# A helical minibinder and the surface of a cytosolic protein

We start with a minibinder of 82 residues that lays two helices across the strands and neighbouring loops of its target, a cytosolic protein or possibly one domain of it.

The starting design: SLEEVHFAFAILGQIVFAIARKQGADLADAYRFYRERKIAVHGELERNGADHDPAAIAEAERRIAGYIPAYYEHIREKRRQQ

The target: MTLGQKFKRLISNYTETSDHHPVSELKSRYYKSTNVQVFQAVEALLSNDFYQVTSVSAERGEISANIRMPKKAFLVATVISIRPFETAVDFNVTTETALPTDFGYSQKTVLSLYEELDKQLPRIDRS

Folding the sequences together gives this model.
Amino acid sequence: MTLGQKFKRLISNYTETSDHHPVSELKSRYYKSTNVQVFQAVEALLSNDFYQVTSVSAERGEISANIRMPKKAFLVATVISIRPFETAVDFNVTTETALPTDFGYSQKTVLSLYEELDKQLPRIDRS
Amino acid sequence: SLEEVHFAFAILGQIVFAIARKQGADLADAYRFYRERKIAVHGELERNGADHDPAAIAEAERRIAGYIPAYYEHIREKRRQQ
């Protein structure tokens, strides 16, 4: 499969973060904060009219929500502590569309959420 | 080569969520099904030092494709348990 085919096969209505993500901006972000602090910050990010939280599980470190506007989507945030003050956040956003692309909406949403977290929590520089 | 596994999982994720929406299944459960398998495959590649082995990557991609019919079975089992 060529790089051009890989680009076209990129799921442009689906964005996730992970330690193994080939795009550096979409690698998992880590914060020098406790699990509770990070989880509460993520809950606060989703406490507005743009989101409808559908499930909260502190045990699993998961929050899921419907995104209402500007495009409908489903979001899962995952909060996992590696150490007491090393807590990762991952996002997974899938846009509700019949098209194979959302024109960058899911990616912009993930990056916007991370930008807000970076303002509230002390981000760890990982290499 | 891990990039190939990443993209295979991204495709799987999109398919799993599409199936879940069409079947009226729980989207959070769909995410957990997907995430558990992603962690397992990456863990096996890392433990075996196979991150750069083309044969191991190809086998991983075949396993990932097999998770589509496995997801249908997963939904059926969940409904039976209700």

Every structure and every shift in binding here comes from computation, not experiment.

On binder helix 1, H6 and F7 rest on target P22, while F17 sits among target Y14, F74 and T94. On helix 2, Y31 lies against the strands, R32 and K38 form salt bridges with target E62 and E16, and H42 meets target H20. Each step edits the best design so far, the incumbent.

## Along the two helices

We begin with F17I, replacing the helix 1 ring that touches target Y14, F74 and T94. The edit is predicted to destabilize the complex, so F17 stays. No reliable pose emerges, but a short, branched side chain may span that patch poorly.

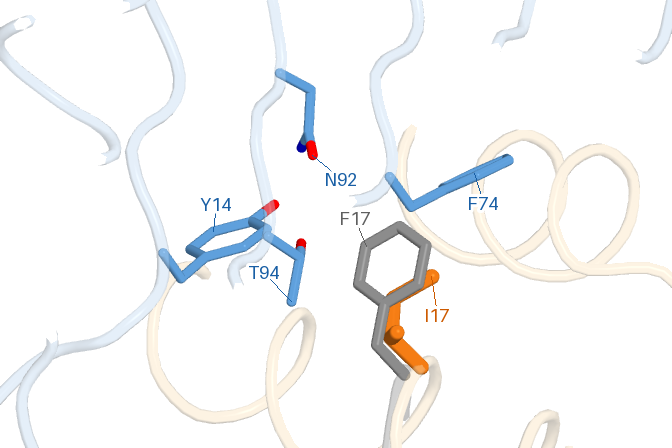
F17I beside target Y14, F74 and T94, with the old side chain gray, the new one orange and target residues blue. In every panel, a dashed line is a polar contact in that particular model; the text follows the consensus of the predictions, so the two can differ.

Next comes A10T+K38R. Binder A10 rests on target Y14, and K38 pairs with target E16. The predicted effect is positive, and both edits carry forward. T10 only grazes target S12 and Y14, while R38 keeps the salt bridge and also lies against E16. Arginine's broad charged end may help, though we cannot separate the two edits.

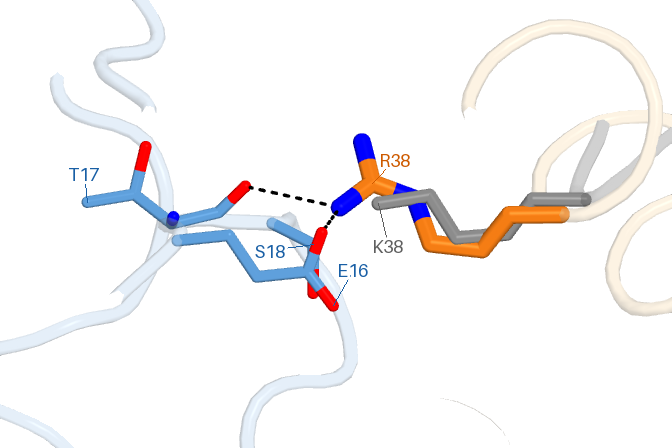
K38R beside target E16, T17 and S18.

G13K+R35H changes two lightly engaged positions: G13 brushes target Y14, and R35 skims target T78, I80 and D90. The pair is predicted to be very damaging and is dropped. With no dependable pose, we can only suspect crowding by lysine or the loss of positive charge near target D90.

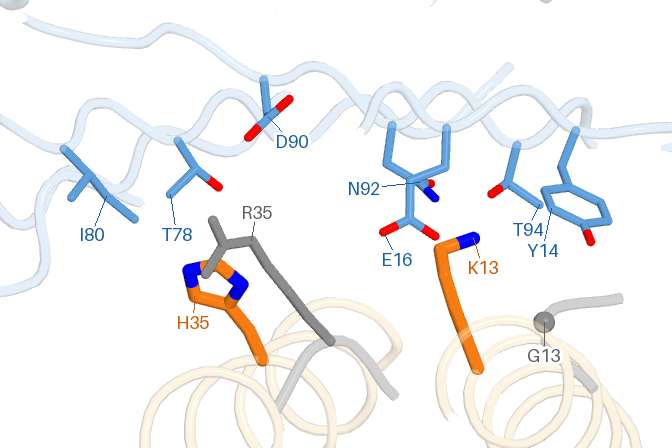
G13K+R35H near target Y14, T78, I80 and D90.

R38Y puts an aromatic ring where arginine pairs with target E16. This is predicted to destabilize the complex greatly, and R38 remains. The variant's placement is uncertain, but tyrosine cannot supply the charge that the glutamate probably favors.

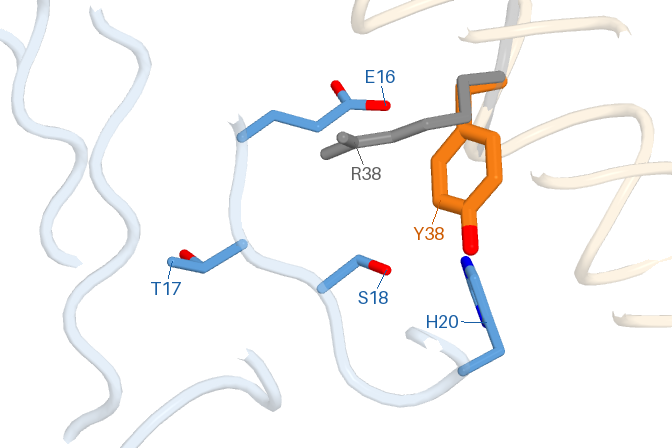
R38Y, laid onto the incumbent's pose, near target E16, S18 and H20.

On helix 1, R21 hydrogen-bonds to the backbone of target T94 and T95 and leans on E96. For R21E, the predicted effect is strongly negative, so we keep arginine. There is no trustworthy pose, but a glutamate side chain cannot donate those bonds and would likely repel target E96.

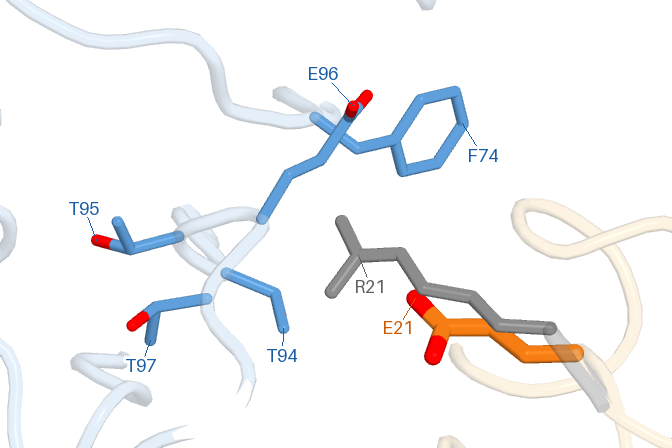
R21E beside target T94, T95 and E96.

H42T replaces the helix 2 histidine lying against target H20. It is predicted to be highly damaging, and the incumbent stands. The model settles on no clear arrangement; perhaps threonine is too short to replace a contact between rings.

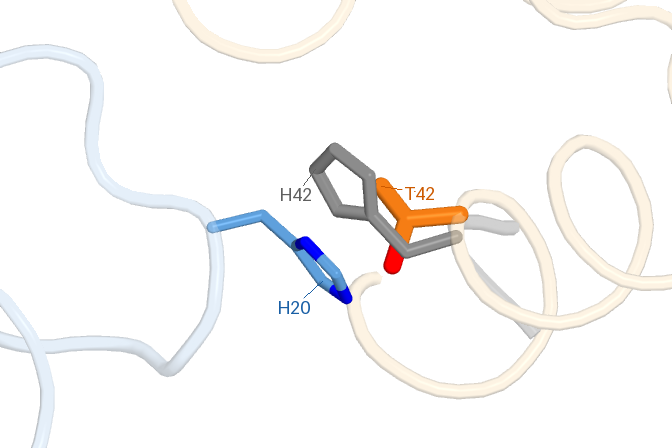
H42T beside target H20.

## The strand face and its rim

Now consider Y31V. This helix 2 tyrosine covers target V76 and N92 and hydrogen-bonds to T78. The edit is predicted to stabilize the complex substantially, giving a new incumbent. Valine still touches target V76 and N92, without the hydrogen bond, and binder A28 now reaches target F74, although F17 loses it. A compact nonpolar side chain may let the helix seat better.

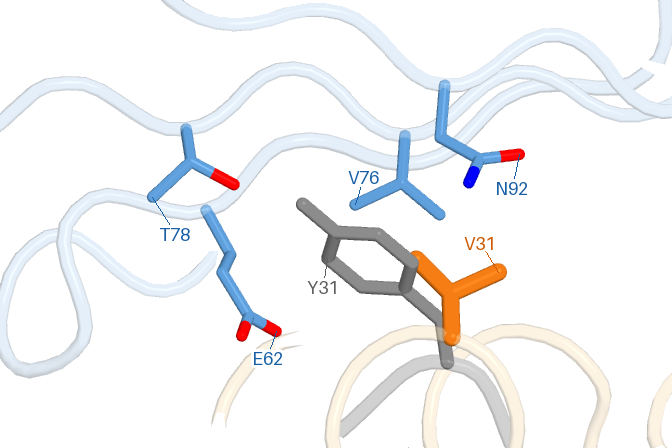
Y31V among target V76, T78 and N92.

In this incumbent, F17 touches target Y14 and N92, and the step is F17M. The predicted effect is negative, so it is not kept. Methionine contacts target T94 instead, and helix 1 loses hydrogen bonds to target Y14 and N13, which may account for the cost.

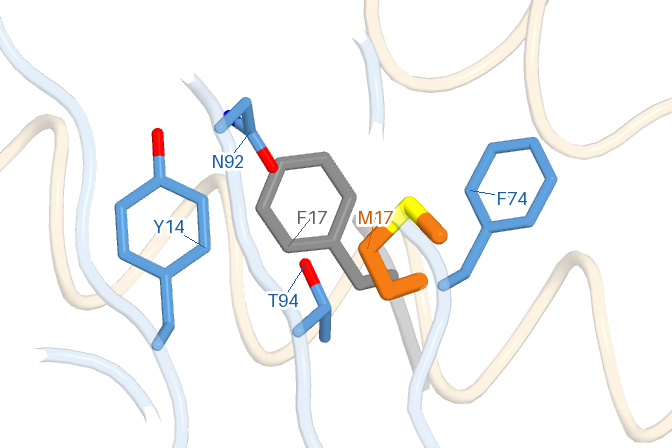
F17M among target Y14, F74, N92 and T94.

R38N+H42E alters both the arginine that meets target E16 and S18 and the histidine on target H20. Together they are predicted to be severely damaging, and neither is retained. N38 hardly reaches target E16, and E42 only skims S18 and H20. Losing the salt bridge, the ring contact or both could be responsible.

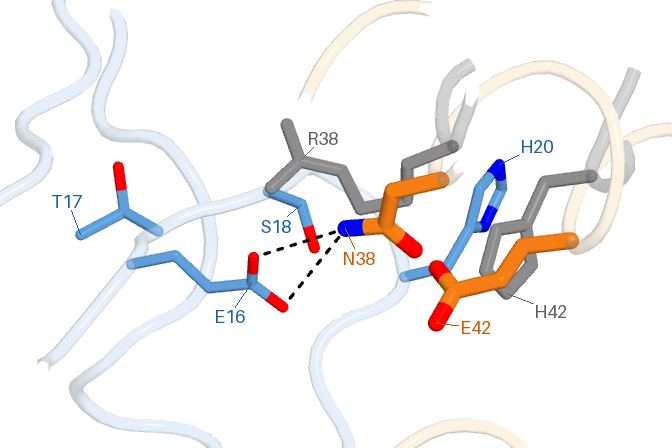
R38N+H42E near target E16, S18 and H20.

Y34V removes a helix 2 ring that lies on target Y14 and E16 and hydrogen-bonds to Y14. It is predicted to be advantageous and joins the incumbent. Valine makes little contact itself, but binder Q14 gains a hydrogen bond to the backbone of target P100, and F17 regains target F74. Less bulk here may let helix 1 resettle, even though its backbone bonds to target Y14 disappear.

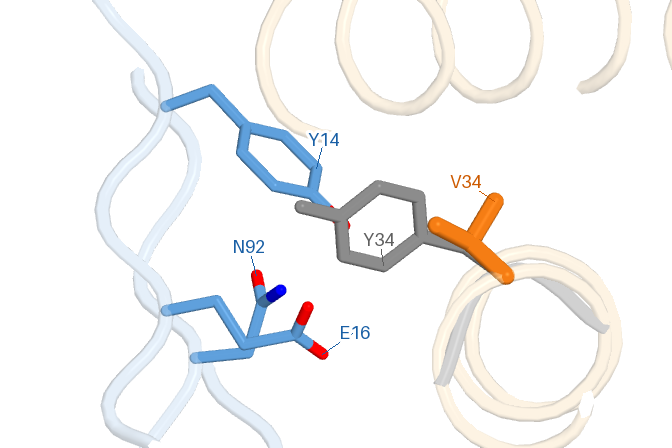
Y34V near target Y14, E16 and N92.

Binder R32 forms a salt bridge with target E62 while lying against the like-charged target R60. What about R32K? It is predicted to destabilize the complex sharply, so arginine stays. Lysine remains near R60 but loses the bridge, apparently keeping the repulsion without the compensating attraction.

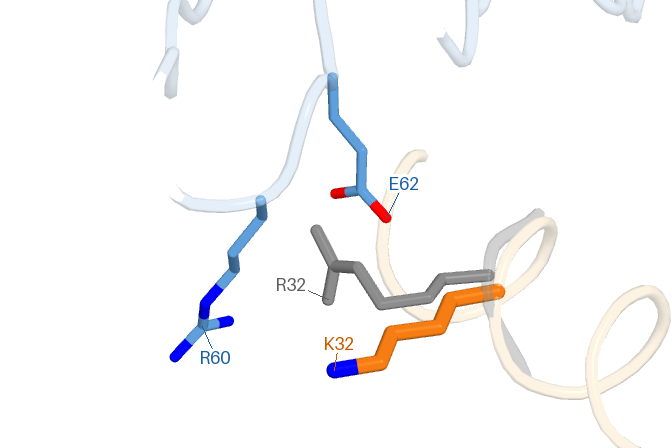
R32K beside target R60 and E62.

At the start of helix 1, L2H replaces a leucine that just brushes target H20. The edit is predicted to be tolerated, with essentially no change, and the incumbent keeps L2. Histidine makes fuller contact with H20, but this peripheral contact seems to add little.

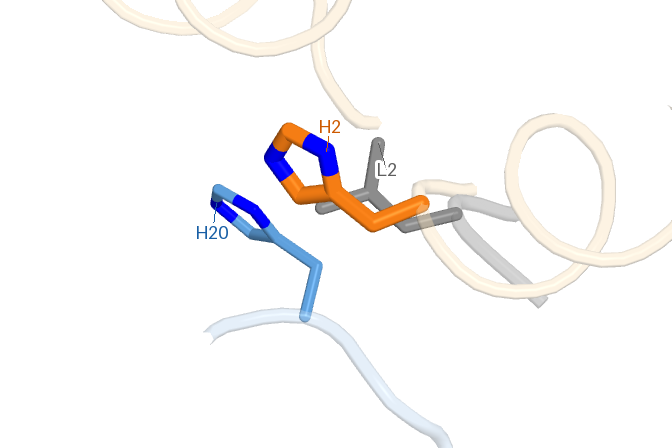
L2H beside target H20.

V31E introduces a charge where valine touches target V76 and N92. The predicted effect is strongly negative, and valine remains. No convincing pose is available, though burying a carboxylate against nonpolar V76 would plausibly be costly.

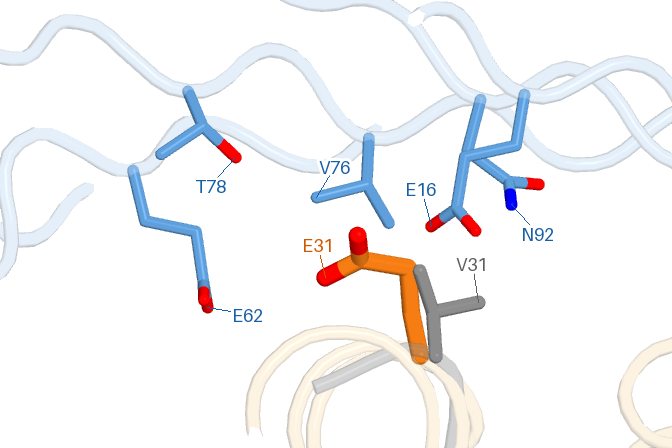
V31E, laid onto the incumbent's pose, near target E62, V76 and N92.

## Around target Y14 and E62

F17M+G43A edits the ring now touching target F74 and T94, along with a helix 2 glycine that has no lasting target contact. The pair is predicted to stabilize the complex, and both carry forward. M17 lies on target Y14 and T94, binder R21 gains a bond to the T94 backbone, and V31 reaches target F74. Why does this differ from F17M alone? Alanine may steady the helix, or methionine may fit better now that binder position 34 is valine; this step cannot tell us which.

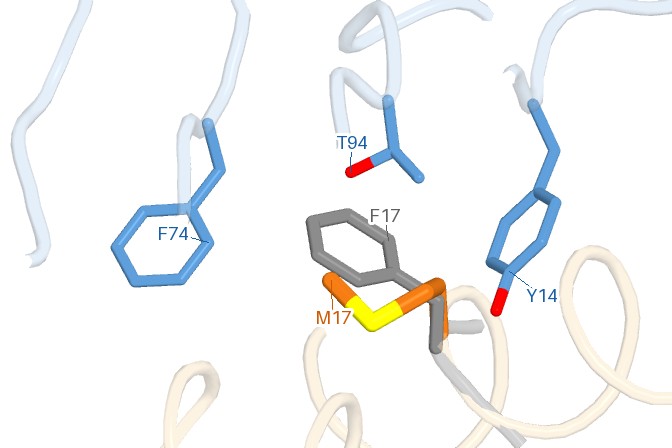
F17M among target Y14, F74 and T94.

R32Y+R38K replaces the arginines that pair with target E62 and E16, respectively. This step is predicted to be very damaging and is set aside. Y32 touches target V76 and hydrogen-bonds to E62, while K38 keeps its salt bridge but loses the packing on target E16 and S18. Binder R35 also loses its salt bridge to target D90, so the cost may be spread over several positions.

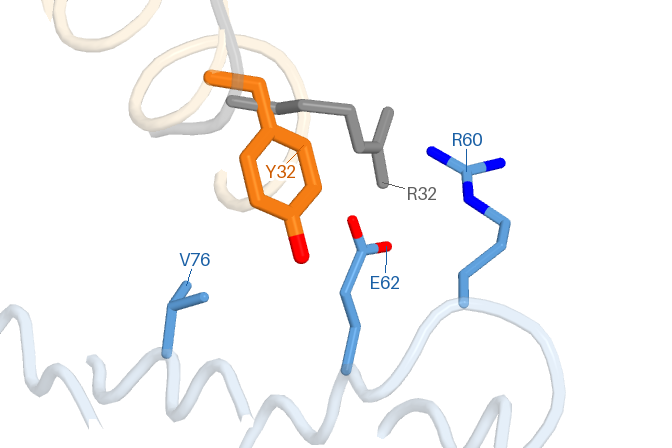
R32Y beside target R60, E62 and V76.

V34Y restores the original ring where valine scarcely meets target Y14 and E16. It is predicted to destabilize the complex markedly, so V34 stays. Tyrosine lies against both residues and hydrogen-bonds to E16. Those contacts do not explain the result, although it agrees with the earlier preference for valine here.

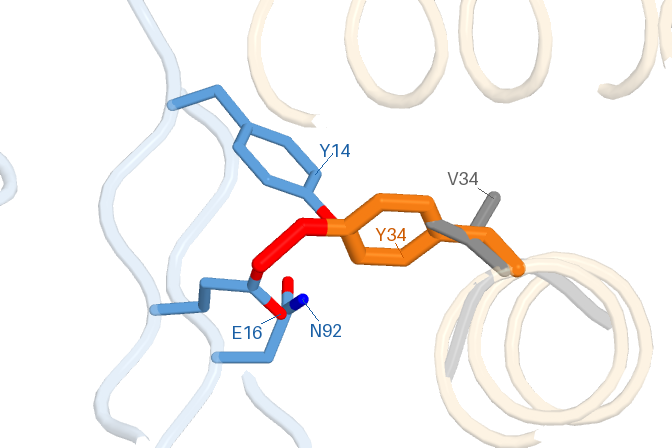
V34Y near target Y14, E16 and N92.

L27F+R32Y changes the helix 2 leucine on target F74 and the arginine beside target R60 and E62. The predicted effect is negative, and neither edit is kept. F27 still touches target F74; Y32 rests on target E62 and V76 and hydrogen-bonds to T78. The missing salt bridge is a plausible cause, but the larger ring at binder position 27 may contribute.

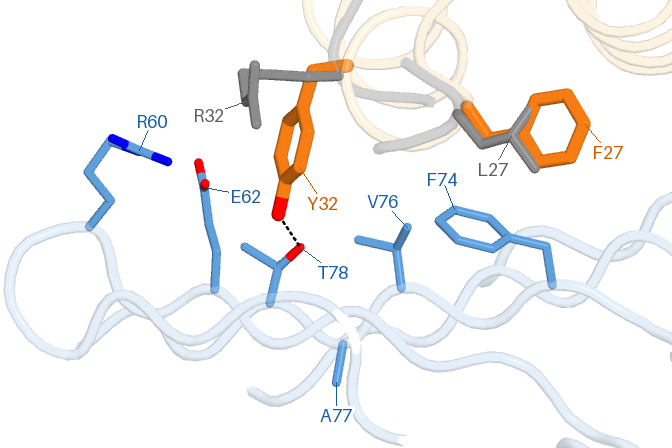
L27F+R32Y near target E62, F74, V76 and T78.

R32Q puts a neutral amide in place of that same partner of target E62. It is predicted to be damaging, and R32 remains. Glutamine hydrogen-bonds to target E62 and T78 and avoids the like charge of R60. That may be why it costs less than lysine did, while still falling short of a salt bridge.

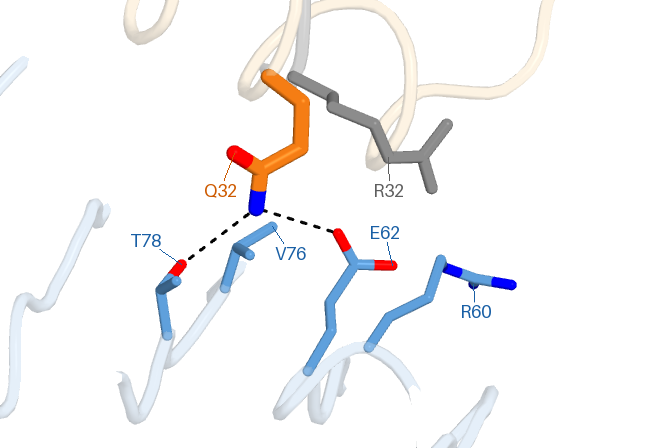
R32Q beside target R60, E62 and T78.

## The whole interface

The best design overall carries A10T+F17M+Y31V+Y34V+K38R+G43A, a combination predicted to stabilize the complex greatly relative to the start, and its interface is modelled with confidence.

Its sequence: SLEEVHFAFTILGQIVMAIARKQGADLADAVRFVRERRIAVHAELERNGADHDPAAIAEAERRIAGYIPAYYEHIREKRRQQ

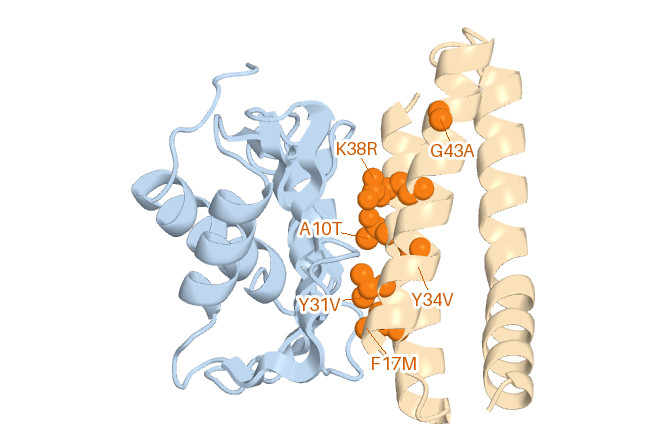
The final complex, with the target pale blue, the binder pale orange and side chains that differ from the start as orange spheres.

So what does this target want? The predictions favor compact, nonpolar side chains in the middle of helix 2: valine at binder position 31, over target F74, V76 and N92, and valine at 34. Tyrosine is disfavored at both despite its hydrogen bonds, as is glutamate at 31.

Around that centre, they favor arginines: R21 against the backbone of target T94 and T95, R32 with target E62, and R38 with target E16. R35 with target D90 fits the pattern, though it is never edited alone. Binder H42 is preferred against target H20.

On helix 1, H6, F7 and Q14 make modelled contacts that these edits leave untested. Position 17 takes phenylalanine over isoleucine, with methionine favored only in the company of V34 and A43. Above all, the predictions advise against reversing the charge at binder position 21, removing it at 32 or 38, and assuming that lysine can stand in for R32.